# Nanobody mutations against the toxin YoeB

The target was YoeB, a bacterial toxin. The binding site spanned its N-terminus, strands, loops and helical segments.

Target sequence: MEIFLTEEFQKRYQELPKTIQRKAEKRENLFHQNPFHPSLHTEKIEPKGKEVWSFRIDKRYRIFFRFIDGGKTLFLTVGPHDWIYKIRF

Starting nanobody (VHH): EVQLLESGGGEVQPGGSLRLSCAASGFTLSSYIMSWYRQAPGKQREWVSVILTNGITTYAESVKGRFTISRDNAKNTLYLQMSSLRAEDTAVYYCAKGDDDRTHVTVDYWGQGTLVTVKP

Modelled complex:
Amino acid sequence: MEIFLTEEFQKRYQELPKTIQRKAEKRENLFHQNPFHPSLHTEKIEPKGKEVWSFRIDKRYRIFFRFIDGGKTLFLTVGPHDWIYKIRF
Amino acid sequence: EVQLLESGGGEVQPGGSLRLSCAASGFTLSSYIMSWYRQAPGKQREWVSVILTNGITTYAESVKGRFTISRDNAKNTLYLQMSSLRAEDTAVYYCAKGDDDRTHVTVDYWGQGTLVTVKP
């Protein structure tokens, strides 16, 4: 699985507290091993037709991403858990 | 009743090829996220590959470029084409159906497994 980062993801990631950045690195490694590992709480967010997913960094933060043809994954943004209800793609 | 029946395992030489099949009954296979997992003796079960409902596929790094997941909707069957097999690919391979259409769970149902042995 090959992971690509958007400019928005990179910008938002740098704005995270350093402790969250370190957690995100560990969660990204787990995601690379199994994107559906139970502890990631990977889910497709509404509306389902946009094909946007998220996985958990911790109880406060999630990474939002899309699966792409050719075994690629595109990280779209990172932010607070409640963005599941607010974010538009 | 949901059933997943794997077949196609066996012994093979290093560098060889096998195609695993998983015949599904009790549900429409293409409506769910379908995965292959494997478990070597004394090891934890590990994810191998997934096919999403929209047909996008992805693979664990250890099998990328050697294994191909696919499905045949007319036969309601999931496949894993394995090539360039190595000793470390020796395991029981399991077909897995996602439980929740929200896809936050890893597996709803497991198949019985089919043994792949890569021998010198």

Numbering is sequential along each chain, not an antibody scheme. All structures and binding outcomes were computed, and none came from an assay.

At the start, the binder's CDR2 lay against a hydrophobic patch, with Val50 on target Phe36, Leu52 on Phe36 and Phe67, Ile56 on Phe67 and Ile68, and Thr58 on Phe67. CDR1 Ile33 met target Trp53, and framework Trp47 covered target Gln33, Asn34 and Pro35. Binder Glu61 and the Tyr59 backbone hydrogen-bonded to the backbone of target Met1. Each candidate was made by mutating the current lead, the best nanobody so far.

## 1. Arg102Asp

The Arg102Asp variant's predicted affinity seemed lower than the starting design's. CDR3 Arg102 had only brushed target Lys44 and Lys48. An acid might have suited those lysines, but the variant had no reliable pose, and the contacts did not explain why.

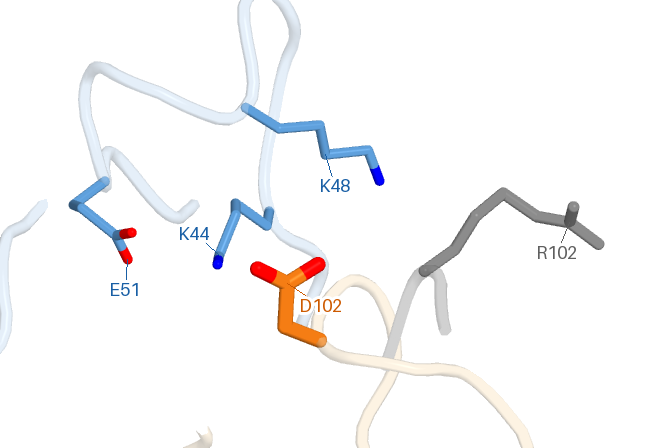
Arg102Asp laid onto the earlier pose, with the old side chain gray, the new one orange, and target Lys44, Lys48 and Glu51 blue. Throughout, dashed lines are the polar contacts of just the one model drawn; a bond that most other predictions lack is treated as absent in the text.

## 2. Asn54Arg, Thr58Leu, Arg102Gln

The prediction flagged Asn54Arg, Thr58Leu and Arg102Gln for an affinity loss. In CDR2, Arg54 gained a salt bridge to target Glu51, and Leu58 reached target Gly71 as well as Phe67. Gln102 grazed target Lys44. However, binder Tyr59 lost its backbone bond to target Met1, which may have helped outweigh the gains.

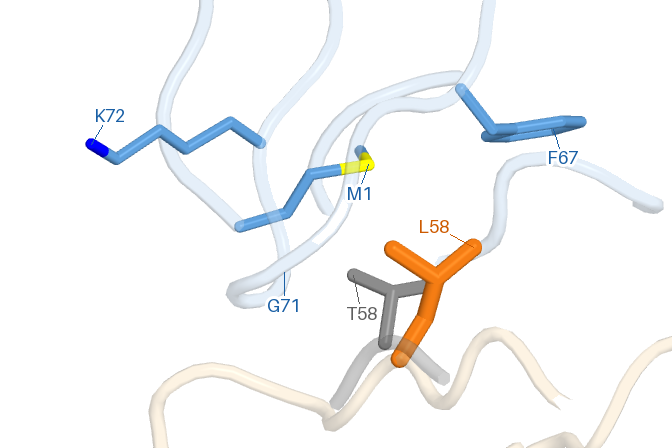
Thr58Leu beside target Met1, Phe67, Gly71 and Lys72.

## 3. Ile33Val, Thr58Ser, Asp101Glu

According to the prediction, the Ile33Val, Thr58Ser and Asp101Glu variant bound far worse than the current lead. No dependable pose emerged. Trimming the side chains on target Trp53 and Phe67 plausibly weakened packing, while CDR3 Asp101 had scarcely reached target Lys48.

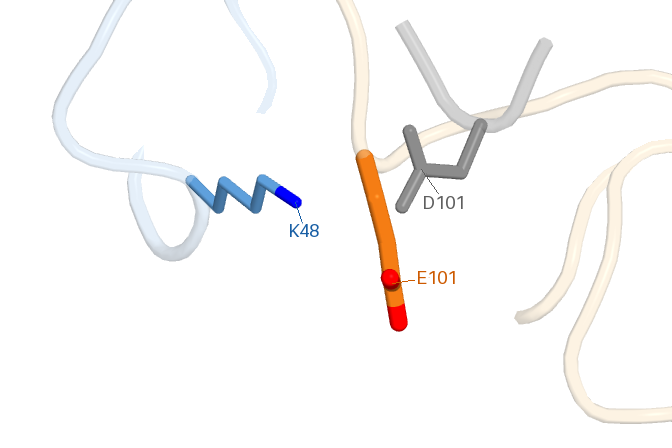
Asp101Glu near target Lys48.

## 4. Thr58Ala, Tyr59Arg

With Thr58Ala and Tyr59Arg, computed binding strength shrank sharply, and the pose became uncertain. Alanine offered target Phe67 less surface than threonine. Tyr59 had bonded to target Met1 through its backbone, so any harm from arginine was harder to explain.

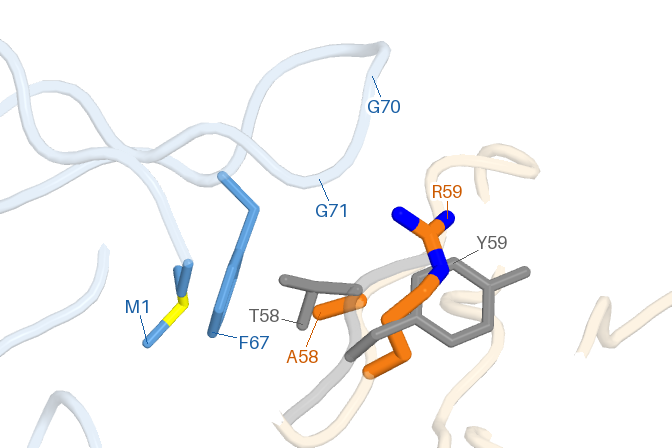
Thr58Ala and Tyr59Arg with target Met1, Phe67, Gly70 and Gly71.

## 5. Ile33Asp, Thr58Asn, Thr103Gly

Modelled affinity with Ile33Asp, Thr58Asn and Thr103Gly appeared far lower than the current lead's. The binder could not be placed reliably. Aspartate and asparagine were probably poor partners for the rings of target Trp53 and Phe67. CDR3 Thr103 had only skimmed target Thr42, Glu43 and Lys44.

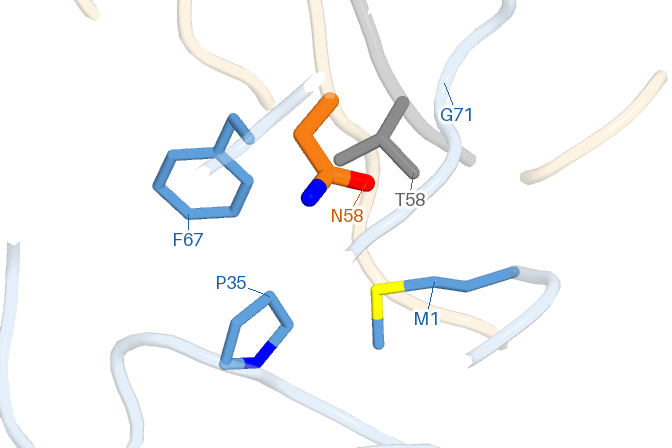
Thr58Asn among target Met1, Pro35, Phe67 and Gly71.

## 6. Leu52Tyr, Thr58Ala

Leu52Tyr with Thr58Ala was flagged for a large predicted affinity loss, without a trustworthy pose. Tyrosine may have been too bulky where leucine had fitted against target Phe36 and Phe67, although alanine at binder position 58 was again a suspect.

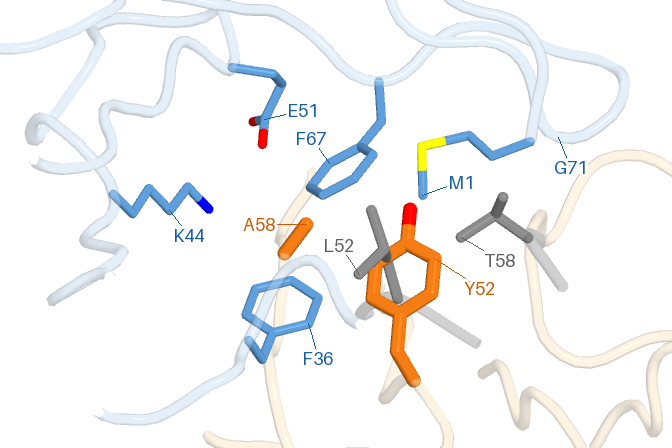
Leu52Tyr and Thr58Ala with target residues including Phe36 and Phe67.

## 7. Thr106Ser

The Thr106Ser variant was predicted to bind about as well as the current lead. Neither residue at this CDR3 position held steady contact with the target, so the methyl group apparently mattered little. The mutation was not kept.

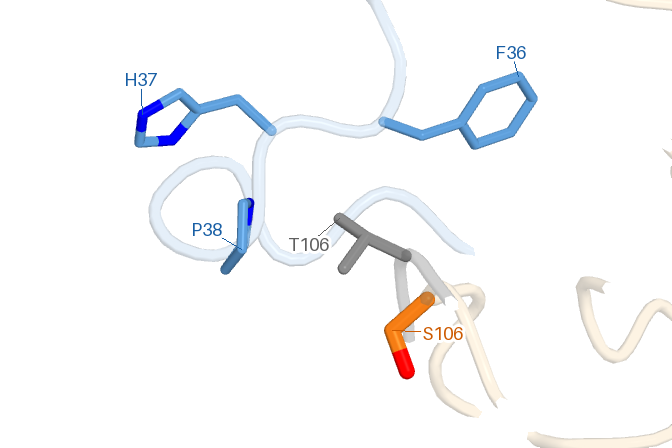
Thr106Ser near target Phe36, His37 and Pro38.

## 8. Ile56Phe, Thr103Ile

For the Ile56Phe and Thr103Ile variant, expected binding strength fell, and no clear pose remained. A rigid ring may have fitted target Phe67 and Ile68 less well than isoleucine. The other mutation put a nonpolar group where threonine had bordered target Glu43 and Lys44.

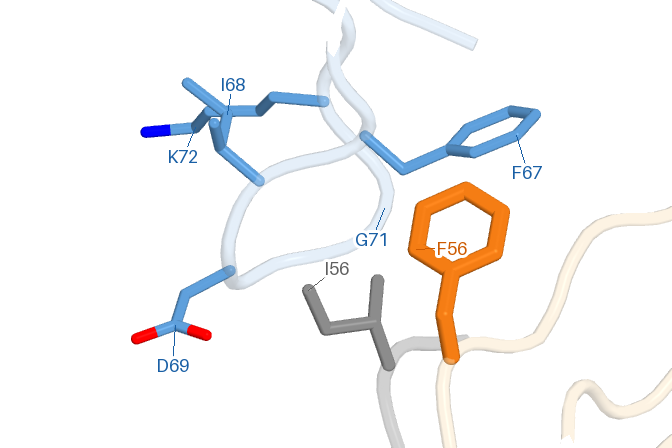
Ile56Phe with target residues including Phe67, Ile68 and Asp69.

## 9. Tyr59Ile, Arg102Asp

With Tyr59Ile and Arg102Asp, predicted affinity looked far lower than the current lead's, and the pose was unresolved. Arg102Asp alone had cost less, suggesting that Tyr59Ile added harm, perhaps by disturbing the backbone that had bonded to target Met1.

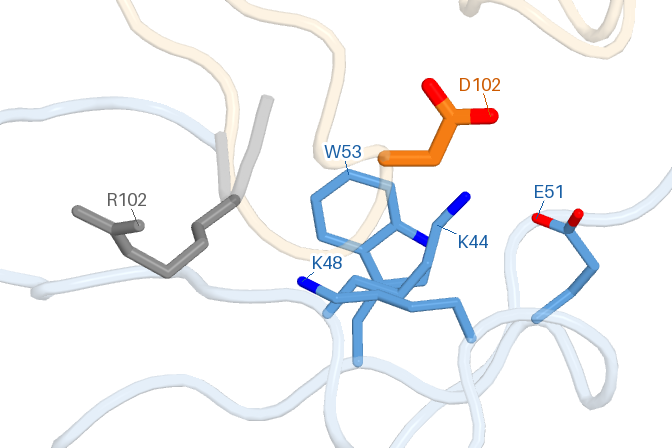
Arg102Asp laid onto the earlier pose, with target Lys44, Lys48, Glu51 and Trp53.

## 10. Ile33Ser, Tyr59His, Thr106Arg

Ile33Ser, Tyr59His and Thr106Arg drew a flag for a large computed affinity loss. There was no convincing pose. Small, polar serine probably sacrificed packing against target Trp53, but its effect could not be separated from the histidine near target Met1 or the added CDR3 charge.

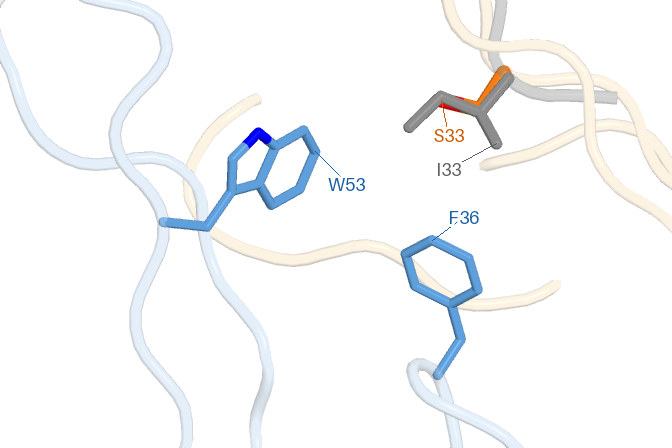
Ile33Ser beside target Phe36 and Trp53.

## 11. Thr53Lys

According to the prediction, the Thr53Lys variant bound better, and it replaced the starting design as the current lead. CDR2 Thr53 had grazed target Lys44, so lysine brought like charges together, normally a penalty. Elsewhere, binder Asp100 gained a salt bridge to that target lysine, while Trp47 left target Gln33. The benefit may therefore have been indirect.

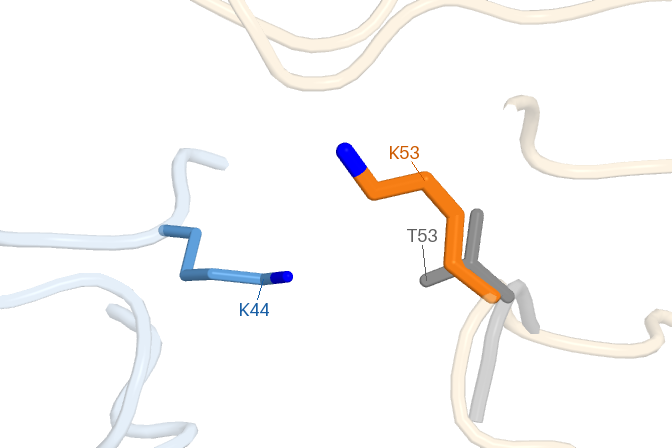
Thr53Lys beside target Lys44.

## 12. Lys53Asp

For the Lys53Asp variant, modelled binding strength shrank. Despite its complementary charge, aspartate hardly reached target Lys44. The binder also lost the Asp100 salt bridge and His104's packing against target His41, which may have outweighed any relief from repulsion. Lys53 stayed.

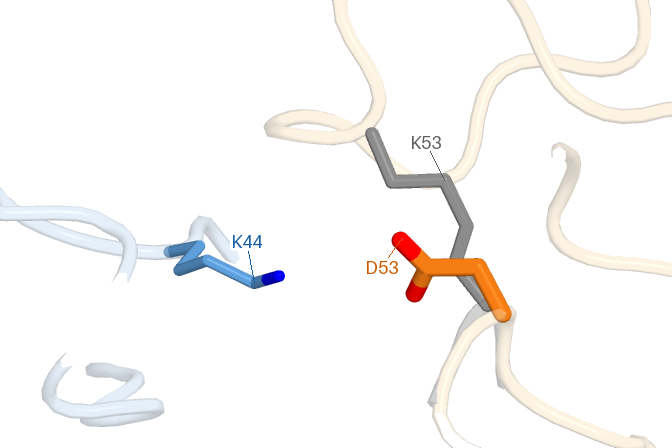
Lys53Asp beside target Lys44.

## 13. Gly98Leu, Thr103Gly, Val107Pro

With Gly98Leu, Thr103Gly and Val107Pro, predicted affinity seemed higher, and these CDR3 mutations were carried forward. Leu98 settled against target Phe36, where glycine had made no lasting contact. Gly103 skimmed target Thr42 and Glu43, Pro107 held no steady contact, and the Asp100 salt bridge disappeared. Covering the aromatic ring was a plausible benefit, though no variant isolated it.

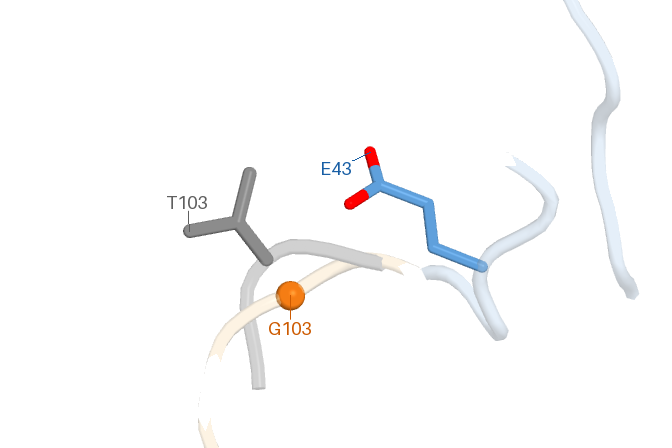
Thr103Gly near target Glu43.

## 14. Val50Pro, Leu98Tyr, Gly103Ala

The prediction flagged Val50Pro, Leu98Tyr and Gly103Ala for a large affinity loss, with no reliable pose. Val50 and Leu98 had both rested on target Phe36. Proline may have distorted the binder's strand, and tyrosine may have crowded the ring. Alanine's role near target Thr42 and Glu43 was unclear.

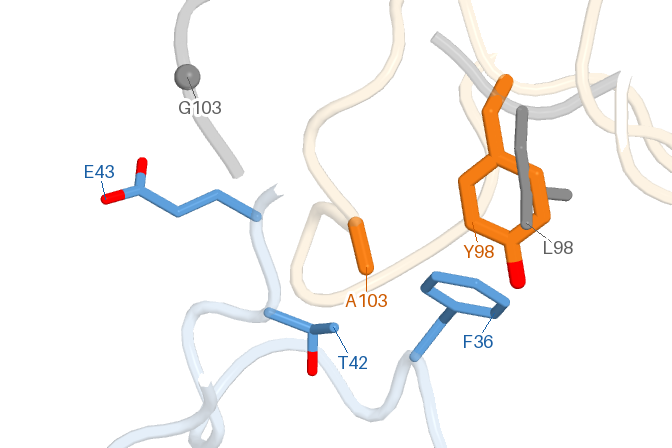
Gly103Ala and Leu98Tyr laid onto the earlier pose, with target Phe36, Thr42 and Glu43.

## 15. Thr57Val

By the prediction, the Thr57Val variant bound much like the current lead and was not kept. These similarly shaped CDR2 residues both only grazed target Gly71. Binder Glu61 lost its packing against target His32 at no evident cost.

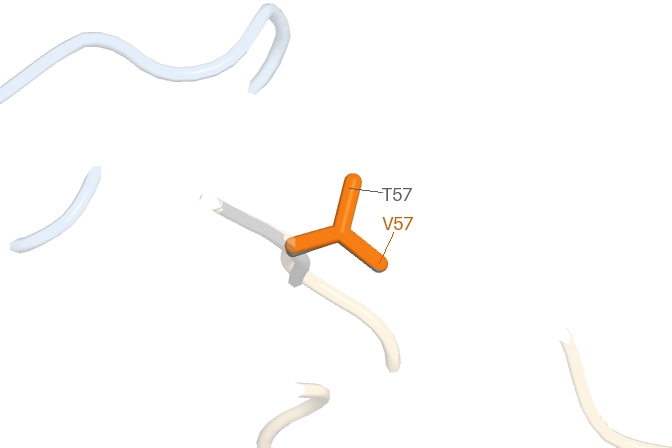
Thr57Val, with no target residue close enough to draw.

## 16. Leu52Asn, Thr57Ile

With Leu52Asn and Thr57Ile, computed binding strength dropped steeply, leaving the pose uncertain. Binder position 57 had tolerated valine, so the likelier cause was a polar amide replacing leucine against target Phe36 and Phe67.

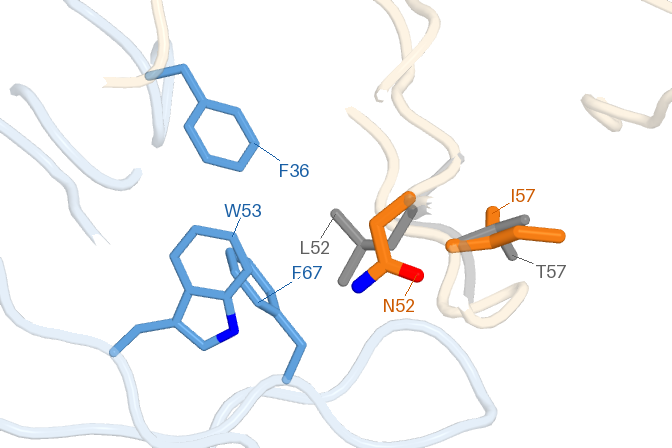
Leu52Asn and Thr57Ile laid onto the earlier pose, with target Phe36, Trp53 and Phe67.

## 17. His104Gln

The His104Gln variant's predicted affinity seemed about the same as the current lead's. CDR3 His104 had leaned on target His41 and Thr42. Glutamine kept the His41 packing and hydrogen-bonded to that residue and the target's Pro38 backbone, while binder Glu61 left target His32. The new bonds may merely have repaid the cost of displacing water. Histidine stayed.

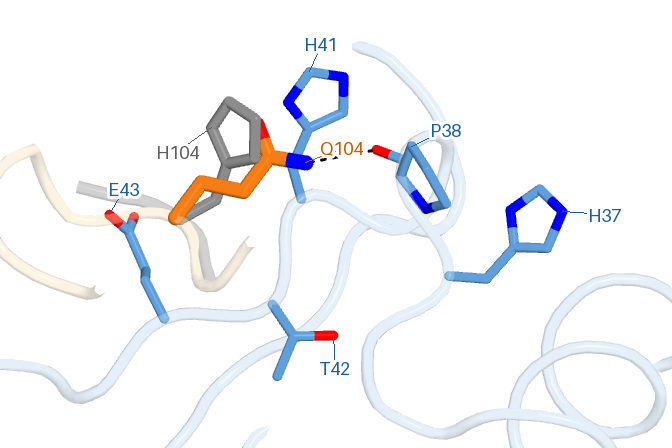
His104Gln with target residues including Pro38, His41 and Thr42.

## 18. Thr58Ile, Asp99Gly

Thr58Ile with Asp99Gly was flagged for a predicted affinity gain and became the current lead. Ile58 retained target Phe67 and added Met1, while CDR3 position 99 made no steady contact before or after. Isoleucine kept threonine's branching near the backbone, unlike the earlier replacements, and added nonpolar surface. That may have helped, but so may the glycine.

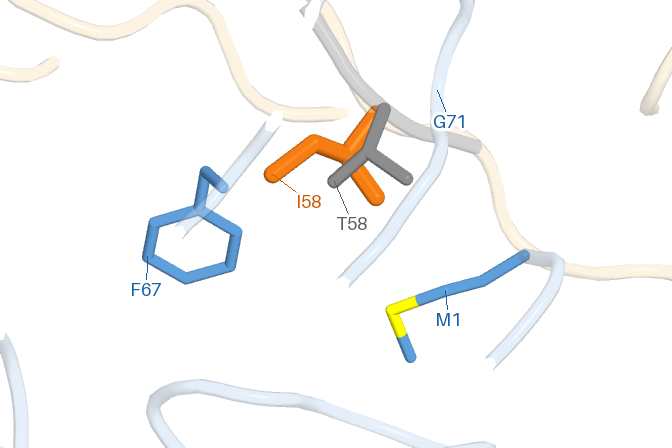
Thr58Ile beside target Met1, Phe67 and Gly71.

## The resulting design

Candidate 18 was the best overall, with predicted binding far better than at the start. It carried Thr53Lys, Thr58Ile, Gly98Leu, Asp99Gly, Thr103Gly and Val107Pro.

Final sequence: EVQLLESGGGEVQPGGSLRLSCAASGFTLSSYIMSWYRQAPGKQREWVSVILKNGITIYAESVKGRFTISRDNAKNTLYLQMSSLRAEDTAVYYCAKLGDDRGHVTPDYWGQGTLVTVKP

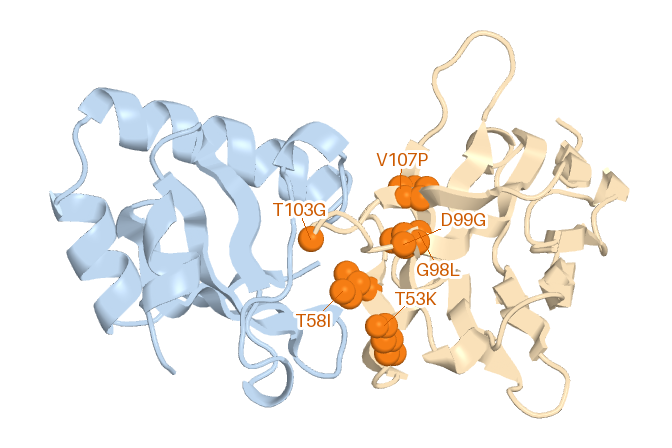
The final complex, with the target pale blue, the binder pale orange and side chains changed from the start as orange spheres.

## What the predictions favored

The predictions favored aliphatic side chains against the target's aromatic patch. Binder Ile33, Val50, Leu52, Leu98 and Val105 surrounded target Phe36, with Ile33 and Val105 also meeting Trp53. Binder Leu52, Ile56 and Ile58 covered target Phe67.

Around that core, binder Trp47 lay on target Gln33 to Pro35, Thr106 on Pro38 and His104 on His41, where glutamine had served about equally. Binder Glu61 and the Val105 backbone hydrogen-bonded to the target backbone at Met1 and Thr42, respectively.

The predictions disfavored aspartate at binder positions 53 and 102, despite nearby target lysines. They also went against smaller or more polar residues at 33, 52 and 58, aromatic rings at 52, 56 and 98, proline at 50 and replacement of Tyr59, although those lessons all came from combined mutations.